Biochemist: The target is acyl-coenzyme A thioesterase 13 from Diphyllobothriidae.

Target sequence: MSALAVVKIIRSLASDGGFNAVFAPLQVVLADQNCLKCRFQVTKETSNSLNTLHGGYIATLVDFISSVDLVRRGRLAHVSVELSTSYVKAAKMDSWVSVESYILKLGKTLAFCEVSLFDEASGSLLAKGKHTKYIMP

Starting minibinder: NFFGMSREEMREALLKQFIRIIKVFEEDSDDEDDKEDVEFLIKALAKAVGMTPEEIREALREAQ

Computed backbone of the complex, before any changes:
């Protein structure tokens, strides 16, 4: 599915009155065969008490974006098996973050997803997450 | 994420969630690319819940 189609998926998921509303500001940059790329600005609402991007938001974003990446590929029914996030560098409030999602392997029963966050201005790696999902028949 | 659900609960949750998503695409139906995306999602949802595409289209018509 195209980047515009992904925008509509994210909008619908973020507008149901639930927790996903925190992802409404995500901007889709591209959605090609390999990569789903998004961007967002770090705000006070997504920051910890030190005014850097909250680690809990990052972990949830890894979950959310990898799930959207599977949906755009026609895999609608999946459950989390394992979610891990490595925190490399703090993202300052007001900075722009680039998010890149890759499906490393999409098997019959398991999907292995990787999501990386970069500081947009410098290109520095901020965080990397892995998400293993069970694909339901 | 459908963790901890029965098969029937999962099917109902999938239908509710993706019928809502497909309706967002239908609201922009003047775009030809949206028709292809709607058909893609209908087929994917039908496969995920064990229904036919026509049964999904009927469920879409019944949802207001």
């Amino acid at each position: 599915m195209s980047a515009l189609a992904v925008v509509k998926i994210i909008r619908s998921l973020a507008s149901d009155g639930g927790f996903n509303a925190v992802f409404a500001p995500l901007q889709v940059v591209l959605a090609d065969q390999n990569c789903l790329k998004c961007r967002f600005q770090v705000t006070k609402e997504t920051s910890n008490s030190l005014n850097t991007l909250h680690g809990g938001y990052i972990a949830t974003l890894v979950d959310f974006i990898s799930s959207v990446d599977l949906v755009r590929r026609g895999r609608l029914a999946h459950v989390s098996v394992e979610l891990s996030t490595s925190y490399v560098k703090a993202a300052k409030m007001d900075s722009w973050v680039s998010v890149e999602s890759y499906i490393l392997k999409l098997g019959k029963t398991l999907a292995f997803c990787e999501v990386s966050l970069f500081d947009e201005a410098s290109g520095s790696l901020l965080a990397k997450g892995k998400h293993t999902k069970y694909i339901m028949p | 994420n459908f963790f901890g659900m029965s098969r029937e609960e999962m099917r109902e949750a999938l239908l509710k969630q993706f019928i809502r998503i497909i309706k967002v695409f239908e609201e922009d139906s003047d775009d030809e690319d949206d028709k292809e995306d709607v058909e893609f999602l209908i087929k994917a949802l039908a496969k995920a819940v064990g229904m036919t595409p026509e049964e999904i289209r009927e469920a879409l018509r019944e949802a207001q």

All structures and binding effects discussed here are predicted rather than measured.

The first variant makes I21M and D34I in the binder. I21 rests against target S12 and L13, and D34 forms a salt bridge with target K8. What happens?

Structural biologist: The pair is predicted to strengthen binding and is carried forward. M21 keeps the old contacts and reaches target I9 and V71, while I34 lies against target L4 and K8. Both plausibly bury more nonpolar surface, though their contributions can't be separated.

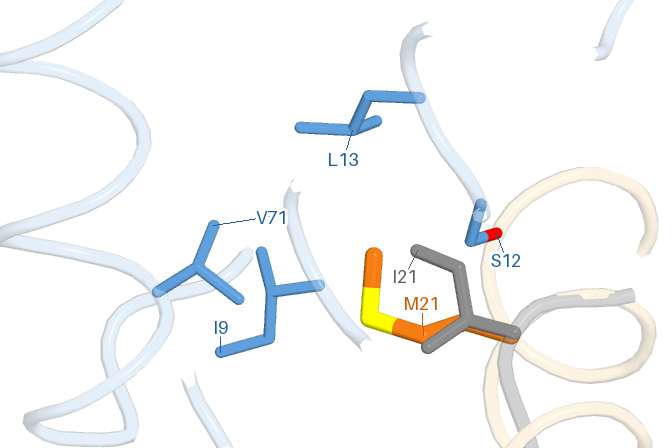
I21M beside target I9, S12, L13 and V71, with the old side chain gray, the new one orange and target residues blue. Dashes in these pictures mark polar contacts in a single prediction; the text counts only contacts that most of the models share.

Biochemist: On that background, what about F2I, M21Q and A44V? F2 touches target V79, M21 occupies that nonpolar patch, and A44 meets target G74 and L76.

Structural biologist: Predicted binding is about the same, so none is kept. I2 has no steady contact, V44 keeps alanine's partners, and binder R20 loses target S15 and D16. Q21 retains target I9 and hydrogen-bonds to S12, which may offset the losses.

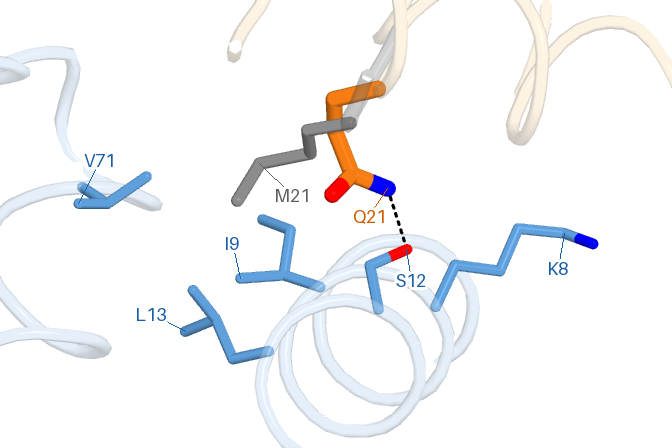
M21Q among target K8, I9, S12, L13 and V71.

Biochemist: Next come F2L, V24F and A48V. F2 contacts target V79, V24 in helix 1 meets target K8 and S12, and A48 grazes target A77 and P137.

Structural biologist: This is expected to be a stronger binder and becomes the best design so far. L2 moves to target Y134, and V48 stays peripheral. F24 spans target K8, R11 and S12, its backbone hydrogen-bonding to K8, which also gains a salt bridge from binder E27. The ring's broader coverage may help, but it isn't tested alone.

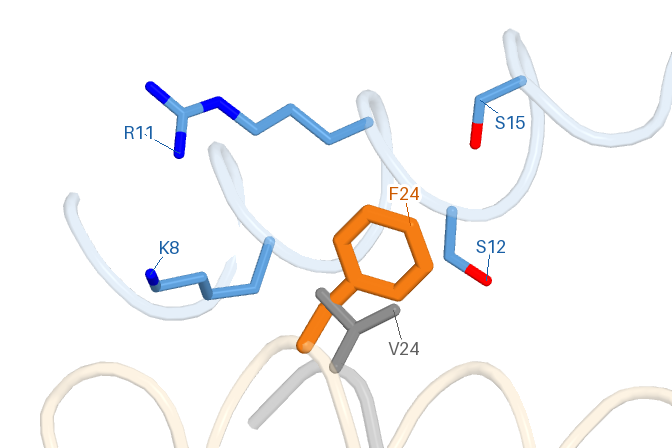
V24F with target K8, R11, S12 and S15.

Biochemist: From there, how do L14Y, I34M and V48L fare? L14 touches target A77, I34 now sits on target L4 and A5, and V48 skims target A77, M136 and P137.

Structural biologist: They are predicted to weaken binding. Y14 adds target M136, M34 keeps its partners, and L48 settles on target A77. However, binder D28 and D37 lose contacts near the target's N-terminus, so the new side chains may shift the fit.

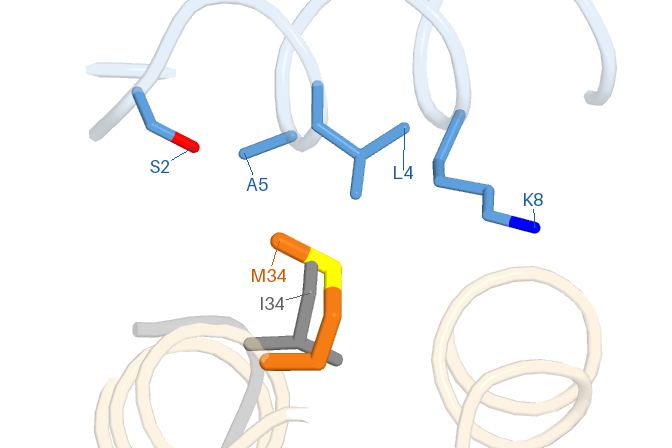
I34M near target S2, L4, A5 and K8.

Biochemist: And Q17M with F18Y? In helix 1, Q17 brushes target S12 and L13, while F18 presses against target V71 and L76.

Structural biologist: The model sees little difference, and neither is kept. M17 remains marginal. Y18 preserves the packing and hydrogen-bonds to the backbone of target L76, perhaps only repaying the cost of taking its hydroxyl out of water.

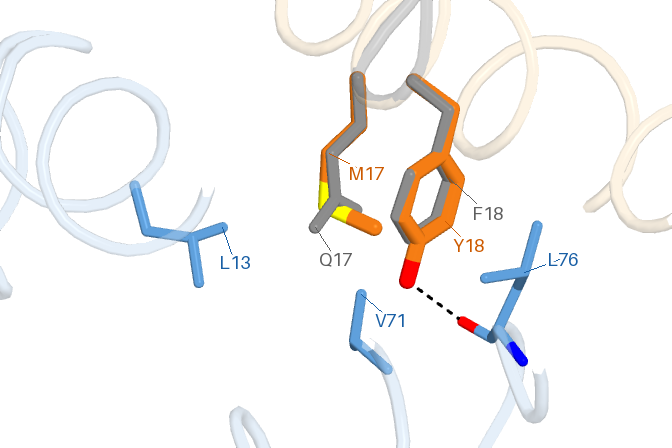
F18Y and Q17M beside target L13, V71 and L76.

Biochemist: Suppose F18Y comes with M10R and E62A. M10 contacts target M136, and E62, in helix 3, has no lasting target contact.

Structural biologist: Expected binding stays level. Y18 makes the same hydrogen bond, and A62 stays off the interface. R10 still meets target M136, probably because arginine's hydrocarbon stem can stand in for methionine.

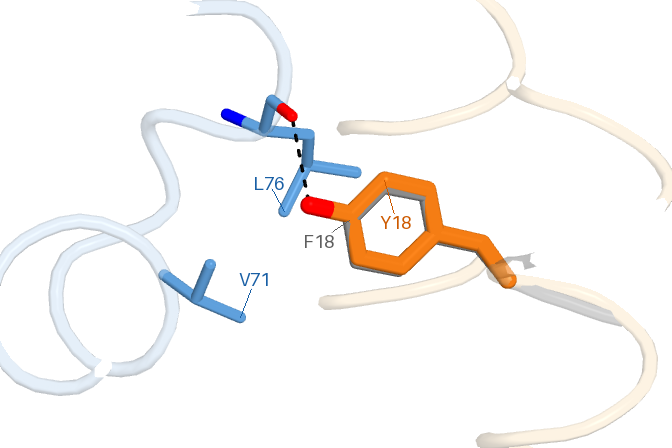
F18Y against target V71 and L76.

Biochemist: What about M10V, R20D and F25D? M10 touches target M136, and F25 covers target A5, K8 and I9. R20 hydrogen-bonds to target S12 and S15 and leans on D16.

Structural biologist: That variant is far less likely to bind, by the model. V10 keeps its partner, but D20 only grazes target S12, and D25 retains just target K8. Carboxylates probably suit neither the neighborhood of acidic target D16 nor the nonpolar surface that F25 covers.

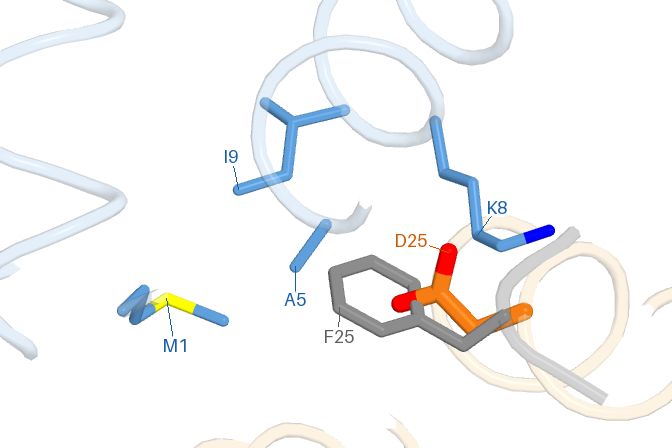
F25D with target M1, A5, K8 and I9.

Biochemist: Take Q17R and A44I. Q17 lightly touches target S12 and L13, and A44, in helix 2, sits against target G74 and L76.

Structural biologist: Together they are predicted to destabilize the complex. R17 rests on target L13, but I44 loses target G74. Isoleucine may be too bulky beside that loop, although the arginine could also be responsible.

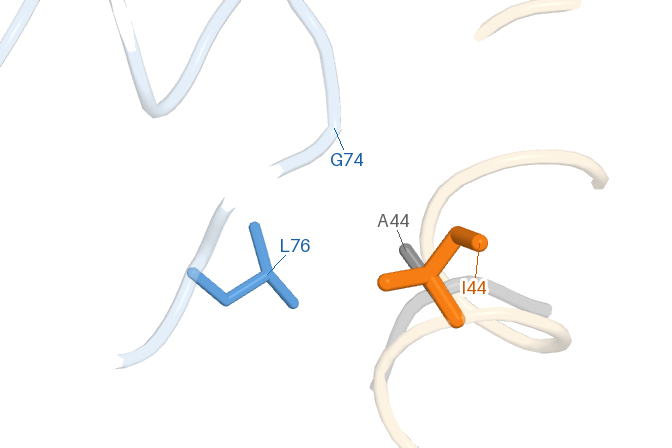
A44I beside target G74 and L76.

Biochemist: How about F18Y with K23L? F18 lies on target V71 and L76, whereas K23 has no steady partner there.

Structural biologist: Binding is predicted to hold steady. L23 stays clear of the target, so this is a fairly direct sign that Y18's hydrogen bond to target L76 adds little.

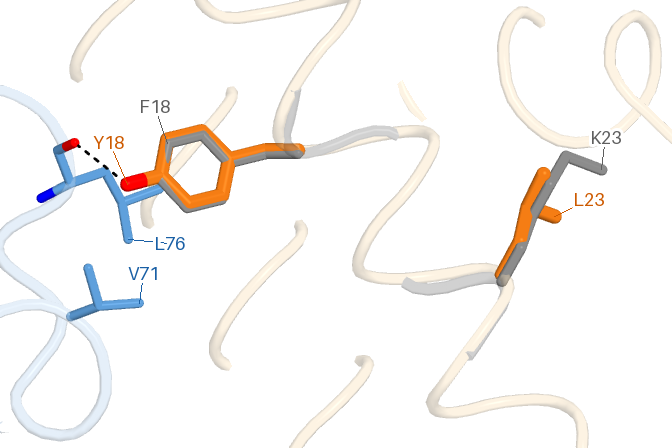
F18Y and K23L, shown with target V71 and L76.

Biochemist: Now Q17M and F18Y are joined by F25M, replacing the ring on target A5, K8 and I9.

Structural biologist: By the model, this is about as likely to bind as the best design so far, which stays in place. M25 keeps the ring's partners, M17 meets target L13, and Y18 repeats its hydrogen bond. A sizeable nonpolar side chain seems sufficient at binder position 25, at least in this company.

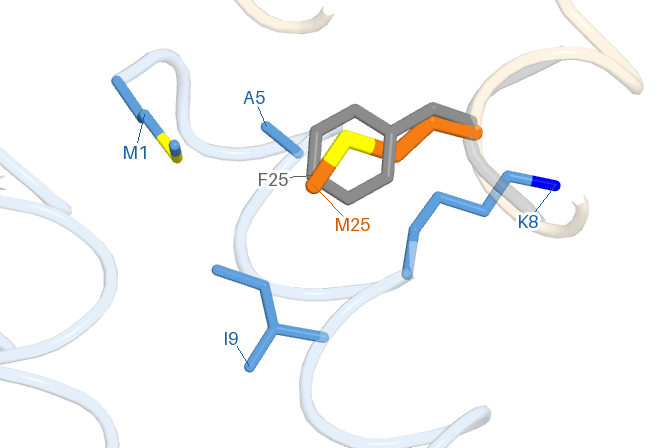
F25M among target M1, A5, K8 and I9.

Biochemist: What do R20K and F25G do? R20 engages target S12, S15 and D16, and F25 covers target A5, K8 and I9.

Structural biologist: They are predicted to weaken binding greatly. K20 hydrogen-bonds to target S15 and forms a salt bridge with D16, but lacks arginine's bonds to the target backbone. G25 scarcely reaches target K8. Glycine removes packing and tends to loosen helices, making it a likely contributor.

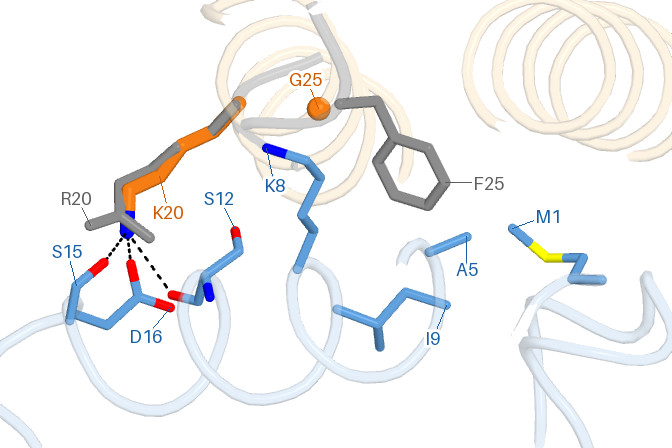
R20K and F25G with target A5, K8, I9, S12, S15 and D16.

Biochemist: Consider A13V, F18Y and D33E. A13 has no regular target contact, F18 meets target V71 and L76, and D33 brushes target S2.

Structural biologist: Modelled stability is essentially unchanged. Y18 again bonds to target L76, while V13 and E33 probably remain too peripheral to matter.

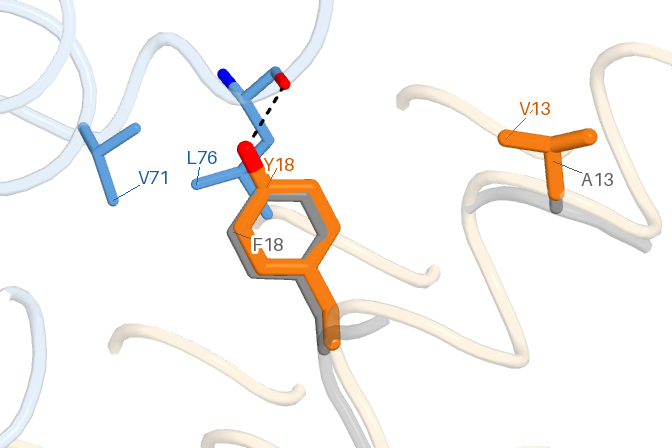
F18Y and A13V, shown with target V71 and L76.

Biochemist: And F3D with F24N? F3, in the binder's opening loop, nestles among target A77, H78, V79, Y134 and M136. F24 covers target K8, R11 and S12.

Structural biologist: The result is expected to be a weaker binder. D3 has no lasting contact, N24 only skims target K8 and S12, and binder E27 loses its salt bridge to K8. Small polar groups apparently can't replace the surface these rings bury.

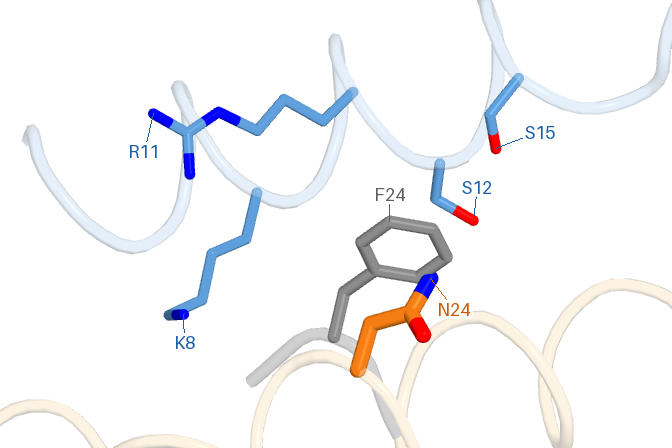
F24N near target K8, R11, S12 and S15.

Biochemist: What of F3M, Q17L and F40I? F3 occupies that same site, Q17 grazes target S12 and L13, and F40 in helix 2 touches target M1, R73 and G74.

Structural biologist: Binding becomes less likely, by the model. M3 finds no steady partner, L17 hardly reaches target L13, and I40 keeps only target M1. The replacements are all hydrophobic, so ring size and shape probably matter at one or both phenylalanines.

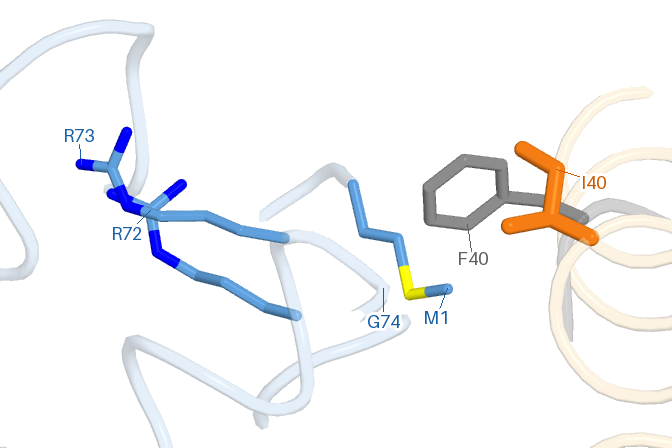
F40I beside target M1, R72, R73 and G74.

Biochemist: Then L2I and F24W? L2 rests on target Y134, and F24 on target K8, R11 and S12.

Structural biologist: These substitutions are predicted to destabilize the complex. I2 keeps its partner, but W24 shifts to target R11 and S15, leaving K8, which also loses its salt bridge with binder E27. The larger ring may not fit where phenylalanine does.

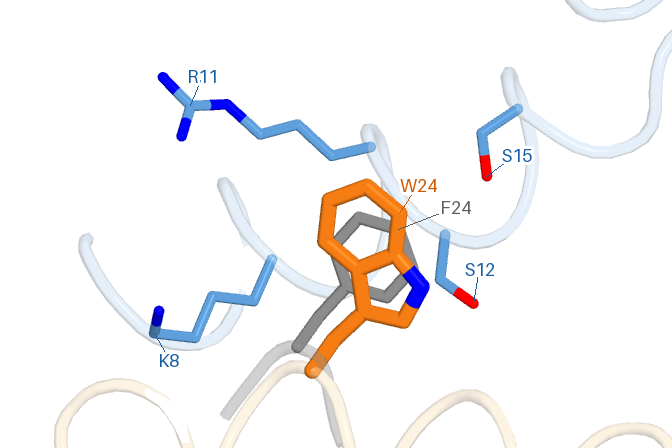
F24W with target K8, R11, S12 and S15.

Biochemist: How do D28Y and A44V compare? D28, in the loop after helix 1, touches target L4 and forms a salt bridge with K8. A44 meets target G74 and L76.

Structural biologist: A much weaker binder is expected. Y28 lies against target K8 without pairing with its charge, and binder F24 loses its hydrogen bond to that lysine. V44 keeps its contacts and also appears in an earlier neutral variant, so suspicion falls mainly on losing the aspartate.

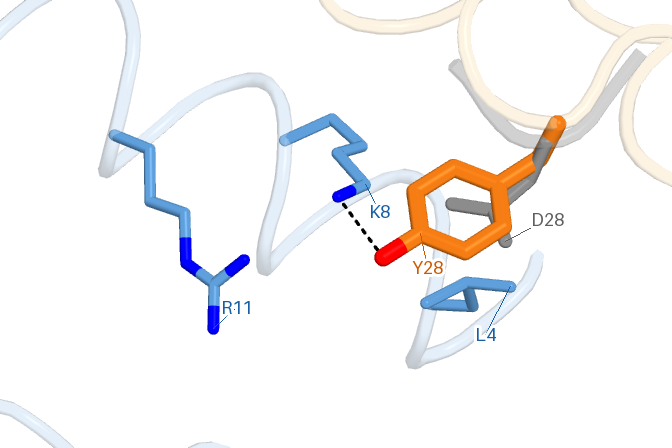
D28Y near target L4, K8 and R11.

Biochemist: What if F18Y accompanies R20H and L41K? R20 holds target S12, S15 and D16, and L41 in helix 2 touches target M1.

Structural biologist: The combination is predicted to destabilize the complex severely. Y18 behaves as before, H20 keeps only a hydrogen bond to target S15, and K41 lies against target V71. Lost hydrogen bonds and a charge on nonpolar surface are both plausible causes.

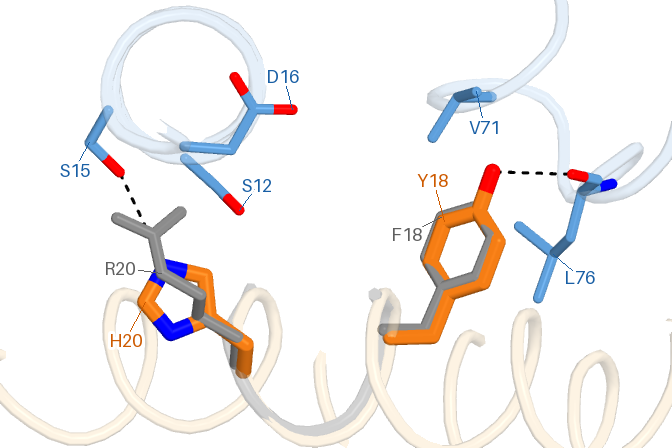
R20H and F18Y with target S12, S15, D16, V71 and L76.

Biochemist: Take L14F, F25A and D37N. L14 touches target A77, and F25 target A5, K8 and I9. D37 contacts target M1 and A5 and hydrogen-bonds to S2.

Structural biologist: By the model, this variant is much less likely to bind. It can't be placed reliably on the target, so there are no new contacts to explain the result. Shrinking F25 is a reasonable suspect, given the aspartate and glycine variants.

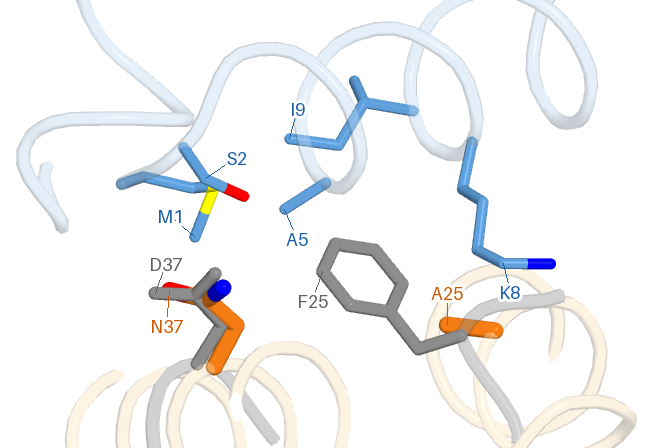
D37N and F25A, shown with target M1, S2, A5, K8 and I9.

Biochemist: And R7K with M10R? R7 has no persistent target contact, and M10 lies on target M136.

Structural biologist: No real change in binding is predicted. K7 stays off the interface and R10 maintains the contact, again suggesting a tolerant edge.

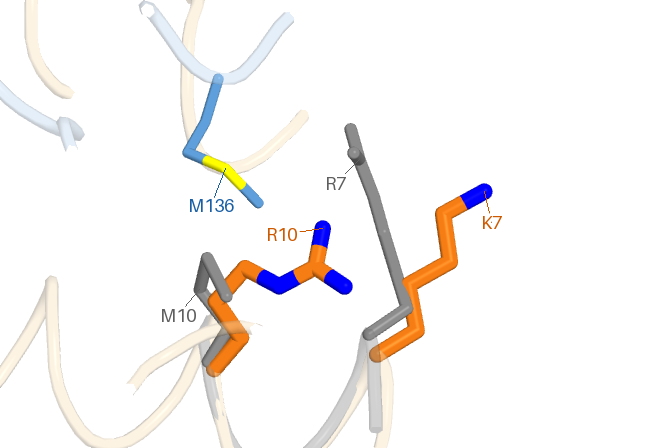
M10R and R7K, shown with target M136.

Biochemist: Which design is best overall?

Structural biologist: The third variant, carrying F2L, I21M, V24F, D34I and A48V. It is expected to be a far stronger binder than the start, and its interface is predicted with confidence.

Final sequence: NLFGMSREEMREALLKQFIRMIKFFEEDSDDEDIKEDVEFLIKALAKVVGMTPEEIREALREAQ

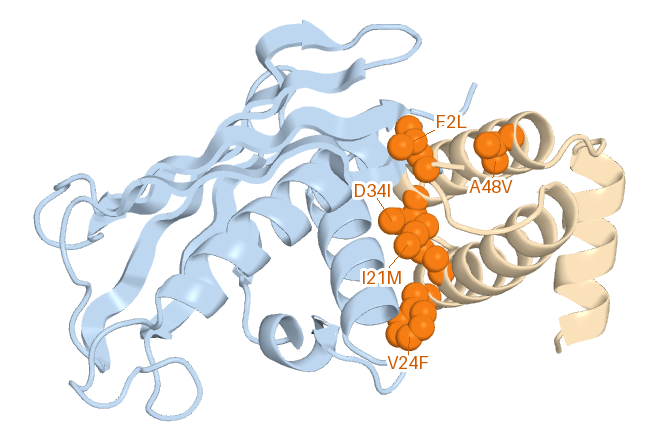
The whole final complex, with the target pale blue, the binder pale orange and side chains that differ from the start as orange spheres.

Biochemist: So what does this target want from a binder?

Structural biologist: The predictions favor nonpolar coverage of the target's first helix: methionine at binder position 21, phenylalanine at 24, phenylalanine or perhaps methionine at 25, and isoleucine at 34. Polar contacts frame that patch, with binder R20 bonding to target S12 and S15, binder E27 and D28 pairing with target K8, and binder D37 bonding to target S2. Elsewhere, they favor rings: binder F3 on the target strands around V79 and Y134, binder F18 or Y18 on target V71 and L76, and binder F40 by target M1 and G74.

They disfavor variants that put a tiny or acidic residue at binder position 25, replace R20 or D28, remove the rings at 3 and 40, put asparagine or tryptophan at 24, or bring lysine to 41 or isoleucine to 44. Because the substitutions come in groups, each of these preferences remains an inference.